The target is a metal-binding protein from Archaea, or possibly one domain of it: MKKQELIHLHGLLSEVRDRFERQTDSPLDFSNYTNQTTRPTSIHHSKNDHREAVLTLANGLTTEMEDTESETVVPHAD

The starting binder is a nanobody, numbered sequentially along its chain: QVQLQESGGGLVQAGGSLRLSCAASGTISIFNLMGWYRQAPGKERELVAGILSNGLTGYADSVKSRFTISRDNAKNTVYLQMNSLKPEDTAVYYCAAFYFGREISFYWGQGTQVTVSS

This is the structural model for those sequences.
Amino acid sequence: MKKQELIHLHGLLSEVRDRFERQTDSPLDFSNYTNQTTRPTSIHHSKNDHREAVLTLANGLTTEMEDTESETVVPHAD
Amino acid sequence: QVQLQESGGGLVQAGGSLRLSCAASGTISIFNLMGWYRQAPGKERELVAGILSNGLTGYADSVKSRFTISRDNAKNTVYLQMNSLKPEDTAVYYCAAFYFGREISFYWGQGTQVTVSS
Repeated sequence: MKKQELIHLHGLLSEVRDRFERQTDSPLDFSNYTNQTTRPTSIHHSKNDHREAVLTLANGLTTEMEDTESETVVPHAD
Repeated sequence: QVQLQESGGGLVQAGGSLRLSCAASGTISIFNLMGWYRQAPGKERELVAGILSNGLTGYADSVKSRFTISRDNAKNTVYLQMNSLKPEDTAVYYCAAFYFGREISFYWGQGTQVTVSS
């Protein structure tokens, strides 16, 4: 994945967060995201910085559901 | 391994509609995020739409209200309904899938051409 493609993903997730927060009084915890400095406009930050920011956004957005198990990899059962 | 297969591209008149599909196969049963990127000639690849596993959606400003993303988790498939198509929508459309484990696992499709003639 190229850095710019990751930055576009970062921007989309940030927009989803903004819309979700406007539509609900949900007490979603984005402290892991807000405690780091990389934003979608931080184009000179590293690809790894943007990857970590995306992870914190995605986790915050999916934790609100709590019943959504987004990780359903079938374990190797030998 | 994960493989993404797009379908539904083609040639359409301005104002027309197309529906893109992308089926995922492999060892991952549910992706945290699926979406569509597009690349027009001479331009960088841009994110068009994304849908999270919990149903939350996001769109680029250039396609809002005209495009609708949806997913069928049972079929591991994402769809992009494209209405009111414009010549500016002409691009190769790439399916993308993301698994947010300890690190981001990321997968591209091979792309499908969409051409909108005026």

All structures and effects below are computed predictions, with no experiment to confirm them.

## Variant 1

Q: I can only afford variants predicted to improve binding. Does Tyr59→Asp qualify?

A: It doesn't; predicted binding is flat. In CDR2, Tyr59 only grazes the target's Leu12 and Arg19. Asp forms a salt bridge with that arginine, and binder Thr57 adds a hydrogen bond to it. The cost of stripping water from these polar groups may cancel the gain. The parent sequence stays.

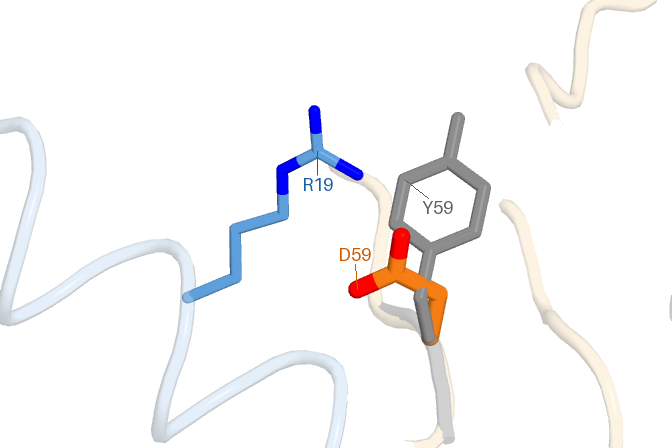
Tyr59→Asp near target Arg19, with the parent overlaid on the variant's pose (old side chain gray, new orange, target residues blue). Dashes in these pictures mark polar contacts in a single prediction; the description keeps to bonds found in a majority of the models.

## Variant 2

Q: Could you advise me whether Tyr99→Phe weakens or strengthens the binder's grip?

A: Neither; the modelled grip is essentially unchanged. This CDR3 position makes no steady target contact with either ring, so the hydroxyl seems to matter little. Tyr99 stays.

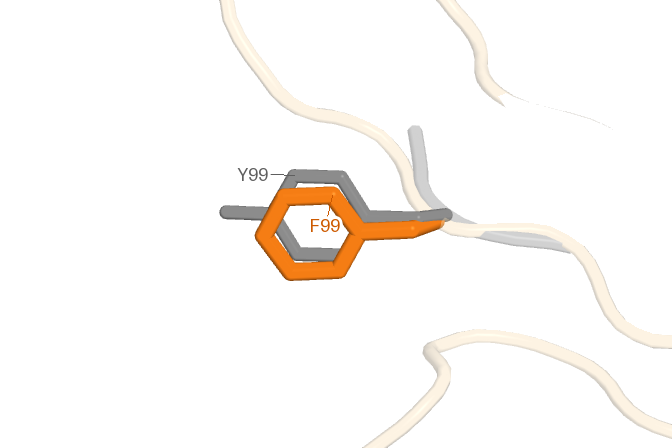
Tyr99→Phe, with the parent overlaid on the variant's pose and no target residue near enough to draw.

## Variant 3

Q: Is Asn32→Asp + Gly58→Asp worth synthesizing for tighter binding?

A: No, it is predicted to bind worse, and it finds no reliable pose. Asn32 in CDR1 has no steady contact, while Gly58 in CDR2 brushes the target's Leu12, Val16 and Arg19. A charged side chain may fit poorly there, though either change could be responsible. Both are dropped.

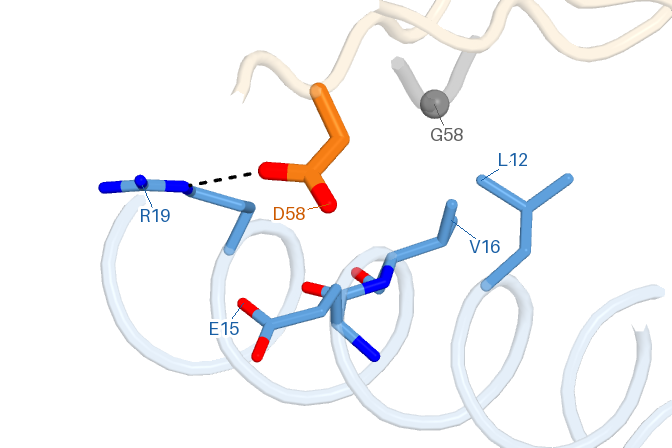
Gly58→Asp with target Leu12, Glu15, Val16 and Arg19.

## Variant 4

Q: My budget covers only predicted improvements. Does Ser29→Arg + Tyr59→Gly make the cut?

A: It doesn't; computed binding holds level. CDR1 position 29 has no steady contact before or after, and Gly59 merely skims the target's Glu15 and Arg19. Binder Tyr37 gains packing on target Leu12, and binder Thr57 a hydrogen bond to Arg19, without net benefit. The Tyr59 ring looks dispensable, but the parent sequence stays.

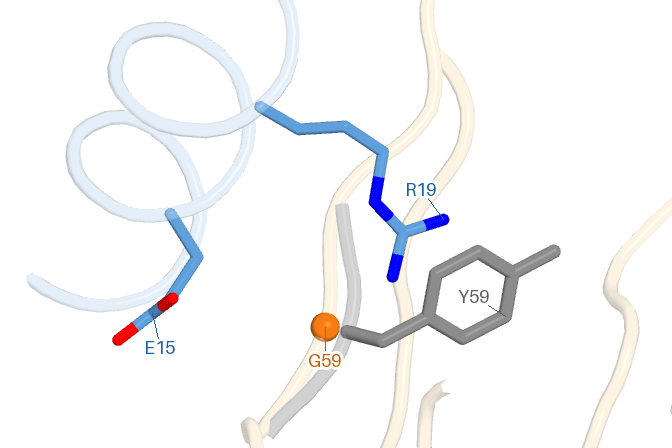
Tyr59→Gly near target Glu15 and Arg19, with the parent overlaid on the variant's pose.

## Variant 5

Q: Would Ile104→Phe loosen or tighten the hold on the target?

A: It tightens the predicted hold. In CDR3, Ile104 rests against the target's Val54 and Leu55. Phe keeps Leu55 and reaches Arg51 as the pose shifts. The longer side chain probably suits this helix because arginine's stem also offers a nonpolar surface. This becomes the parent sequence.

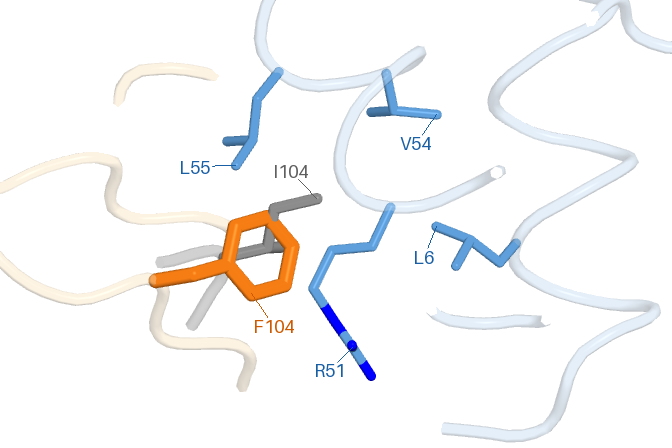
Ile104→Phe with target Leu6, Arg51, Val54 and Leu55.

## Variant 6

Q: If I want tighter binding, should I make Ile30→Ser + Gly50→Ile?

A: Yes, the prediction suggests it is worth making. CDR1 position 30 has no steady contact with either residue. In CDR2, Gly50 hardly reaches the target's Leu12, whereas Ile nestles against Leu9, Leu12 and Leu13, and the pose shifts again. Covering these leucines is the likely gain, although the changes are not tested apart. Both enter the parent sequence.

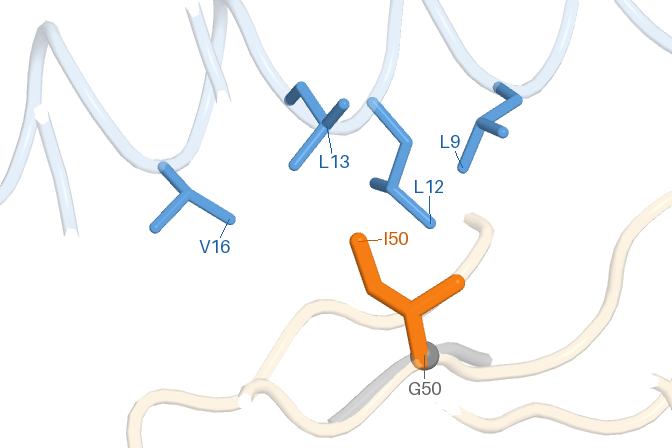
Gly50→Ile with target Leu9, Leu12, Leu13 and Val16.

## Variant 7

Q: With funds only for predicted gains, can I justify Ile50→Tyr + Phe104→Ile?

A: You can't; predicted binding falls sharply, and no dependable pose emerges. Tyrosine may be too bulky or polar for the spot Ile50 fills against the target's Leu9, Leu12 and Leu13. The other change removes the ring resting on target Arg51 and undoes an earlier gain, so the blame may be shared. Neither is kept.

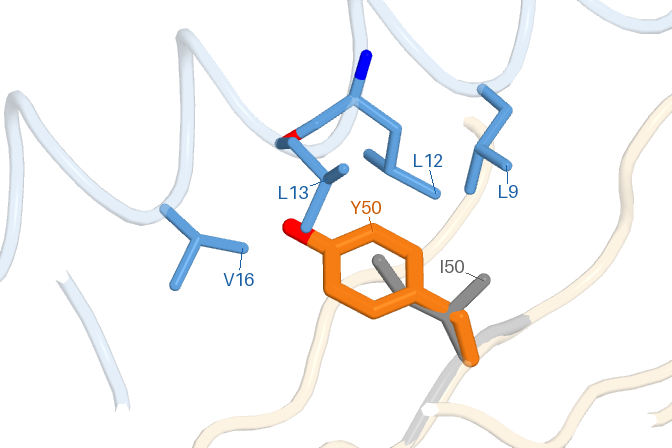
Ile50→Tyr laid onto the parent's pose, with target Leu9, Leu12, Leu13 and Val16.

## Variant 8

Q: Could you tell me whether Asn54→Ser + Phe106→Tyr weakens or strengthens the grip?

A: Neither; the computed grip is about the same. Asn54 in CDR2 hydrogen-bonds to the backbone of target Leu61 and lies against Thr62, while Ser trades both for contact with Met65. In CDR3, Tyr106 keeps Phe's packing on target Met1 and adds a hydrogen bond to its backbone. Losses and gains may offset each other. The parent sequence stays.

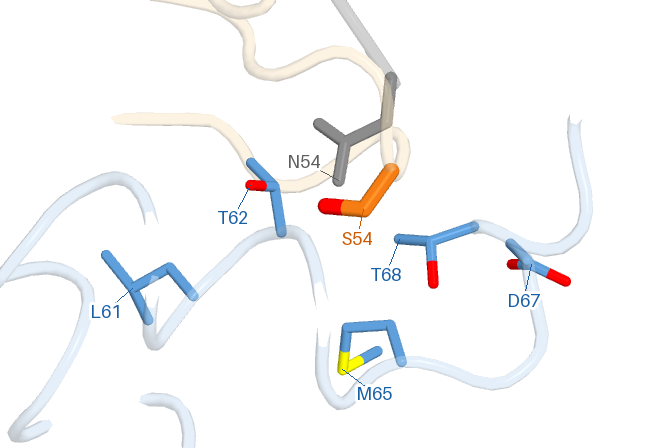
Asn54→Ser with target Leu61, Thr62 and Met65.

## Variant 9

Q: Is Leu33→Lys + Phe106→Ser worth making if affinity is my goal?

A: No, it is predicted to bind far worse, with no trustworthy pose. In the parent sequence, CDR1's Leu33 sits against the target's Leu9 and Leu13, and binder Phe106 covers target Met1. Lysine would bring charge into a greasy patch, and serine would leave Met1 less covered. Either could do the damage, and both are discarded.

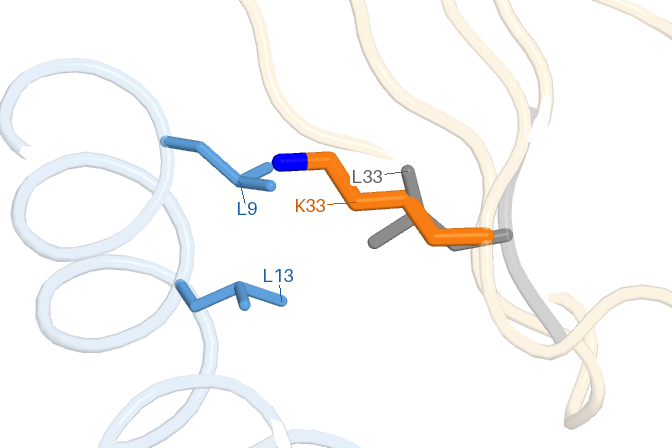
Leu33→Lys laid onto the parent's pose, with target Leu9 and Leu13.

## Variant 10

Q: I can pay only for expected improvements. Does Phe98→Trp + Phe104→Ile qualify?

A: It doesn't; modelled binding drops steeply. In CDR3, Trp98 meets the target's Met1 and Leu9 just as Phe does, while Ile104 retreats from target Arg51 to Val54 and Leu55. Binder Tyr37 loses its packing on target Met1 and its hydrogen bond to the Glu5 backbone, and binder Leu52 leaves target Leu13. The larger ring may nudge the partners apart, but the reversal at 104 is also suspect. Neither is kept.

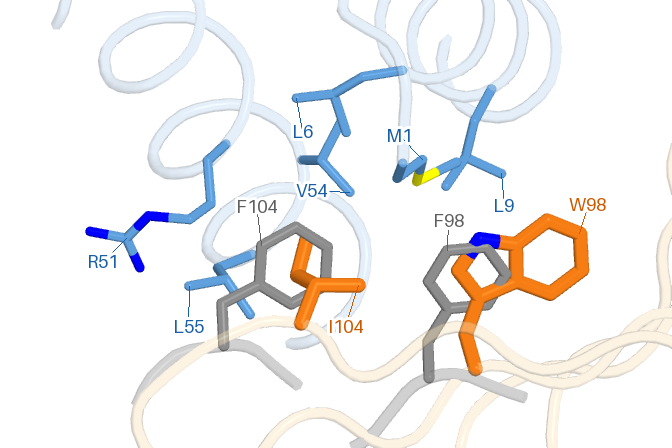
Phe98→Trp + Phe104→Ile with target Met1, Leu6, Leu9, Arg51, Val54 and Leu55.

## Variant 11

Q: Does Phe100→Leu + Phe106→Met make the grip weaker or stronger?

A: Stronger, by prediction. Both CDR3 positions keep their target partners: Leu55 and Ala58 for position 100, and Met1 for position 106. Binder Phe104 also gains contact with target Val54. Slimmer, more flexible side chains may let the loop settle closer, though neither change can be credited alone. Both join the parent sequence.

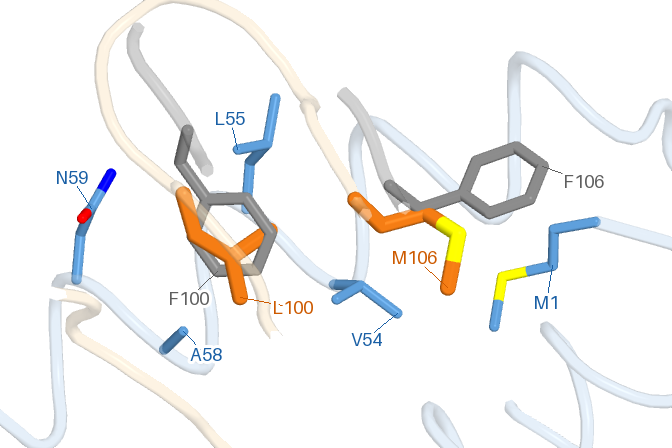
Phe100→Leu + Phe106→Met with target Met1, Val54, Leu55, Ala58 and Asn59.

## Variant 12

Q: Would synthesizing Leu52→Ile be worthwhile for tighter binding?

A: Probably not; predicted binding looks unchanged. Leu52 in CDR2 presses on the target's Leu13, Leu61 and Thr62, while Ile only brushes these and Val16. Binder Leu56 loses target Leu61, but binder Leu47 gains a backbone hydrogen bond to target His8, which may compensate. Leu52 stays.

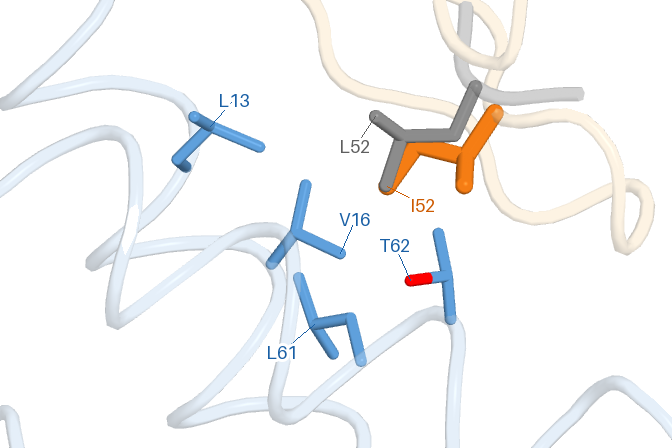
Leu52→Ile with target Leu13, Val16, Leu61 and Thr62.

## Variant 13

Q: Does Leu33→Val + Phe104→Leu earn a place in a budget reserved for predicted gains?

A: It doesn't; computed binding is flat. Val33 gives up the target's Leu9 and Leu13 and just grazes Ala58. Leu104 keeps target Arg51 and Val54 but loses Met1, Leu6 and Leu55. Binder Leu100 picks up target Asn59, while the binder's Leu52, Leu56 and Trp108 all shed packing. These contacts don't explain why the prediction holds up. The parent sequence stays.

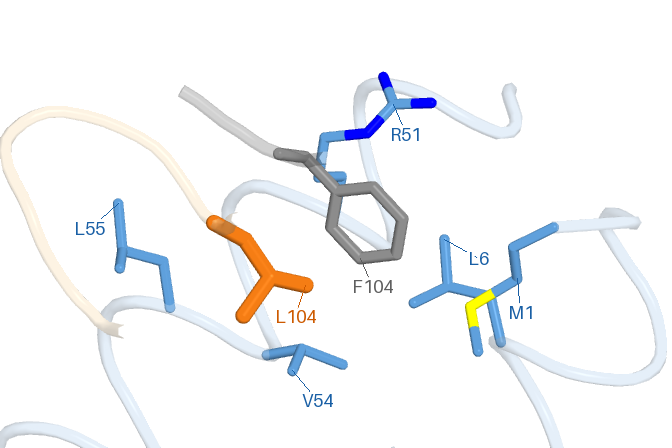
Phe104→Leu with target Met1, Leu6, Arg51, Val54 and Leu55.

## Variant 14

Q: Could you advise whether Leu56→Phe + Tyr59→Phe loosens or tightens the grip?

A: Neither; the predicted grip is much the same. In CDR2, Phe56 covers the target's Val16, Phe20 and Leu61, as Leu does. Position 59 still only skirts target Leu12 and Glu15. The patch under binder position 56 appears to accept either nonpolar shape. Neither change is kept.

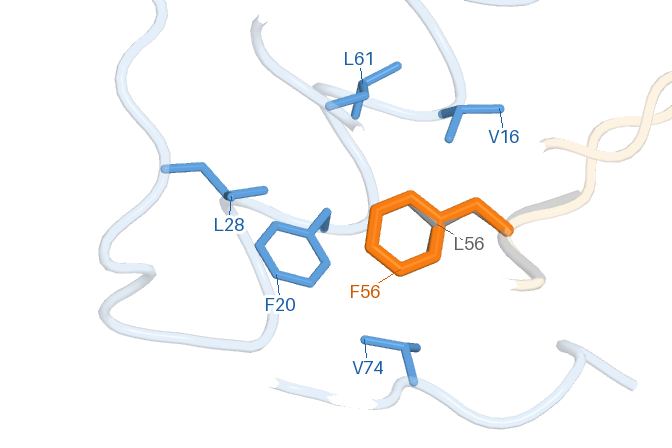
Leu56→Phe with target Val16, Phe20 and Leu61.

## Variant 15

Q: Is Phe104→Gly worth synthesizing if I am after tighter binding?

A: No, it is expected to bind worse. Phe104 spans the target's Met1, Leu6, Arg51, Val54 and Leu55, whereas Gly retains only a faint touch on Arg51. Binder Asn54 also loses target Met65. This lone change suggests that the nonpolar bulk at 104 contributes to the interface. Phe104 stays.

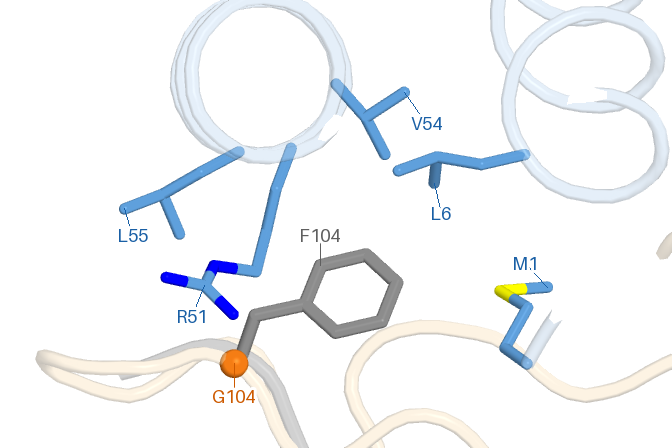
Phe104→Gly with target Met1, Leu6, Arg51, Val54 and Leu55.

## Variant 16

Q: If I fund only predicted improvements, does Asn54→Asp + Gly58→Ser qualify?

A: It doesn't; predicted binding falls a long way, and the pose becomes uncertain. Binder Asn54 hydrogen-bonds to the backbone of target Leu61 and contacts Thr62 and Met65. Asp adds charge and lacks the amide's hydrogen-bond donor. Ser58 may also crowd the target's Leu12, Val16 and Arg19. The two effects cannot be separated, and neither change is kept.

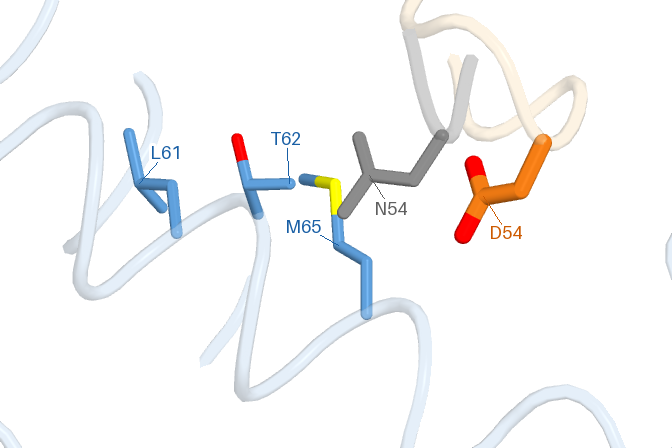
Asn54→Asp with target Leu61, Thr62 and Met65.

## What the target wants

The best design is variant 11, which carries Ile30→Ser + Gly50→Ile + Phe100→Leu + Ile104→Phe + Phe106→Met. It has a confidently modelled interface and is predicted to bind far better than the start: QVQLQESGGGLVQAGGSLRLSCAASGTISSFNLMGWYRQAPGKERELVAIILSNGLTGYADSVKSRFTISRDNAKNTVYLQMNSLKPEDTAVYYCAAFYLGREFSMYWGQGTQVTVSS

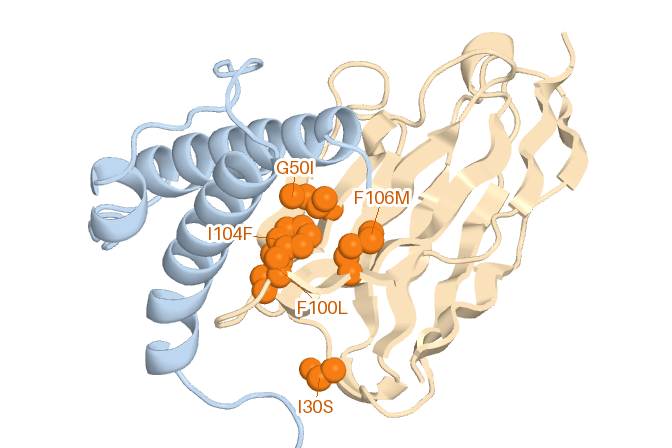
The whole final complex, with the target pale blue, the binder pale orange and side chains that differ from the start as orange spheres.

The predictions favor nonpolar side chains fitted to the target's leucine-rich helices. The binder's Leu33, Leu47 and Ile50 cover the target patch around Leu9, Leu12 and Leu13, while its Leu52 and Leu56 extend that cover to Val16, Phe20 and Leu61. In CDR3, they favor Phe104 across target Arg51, Val54 and Leu55, with Leu appearing tolerable there. They also favor the pairing of binder Leu100, on target Leu55 and Ala58, with binder Met106, which joins Phe98 on target Met1.

Polar contacts complete the modelled interface. The binder's Tyr37 and Arg45 hold target Glu5, its Thr57 backbone meets target Arg19, and its neutral Asn54 meets the backbone of target Leu61. Changes at binder positions 29, 59 and 99 bring no predicted gain.

The predictions argue against Gly or Ile at binder position 104. More tentatively, because these changes come only in pairs, they disfavor Lys33, Tyr50, Asp54, Trp98, Ser106, Asp32, and replacing Gly58 with Asp or Ser.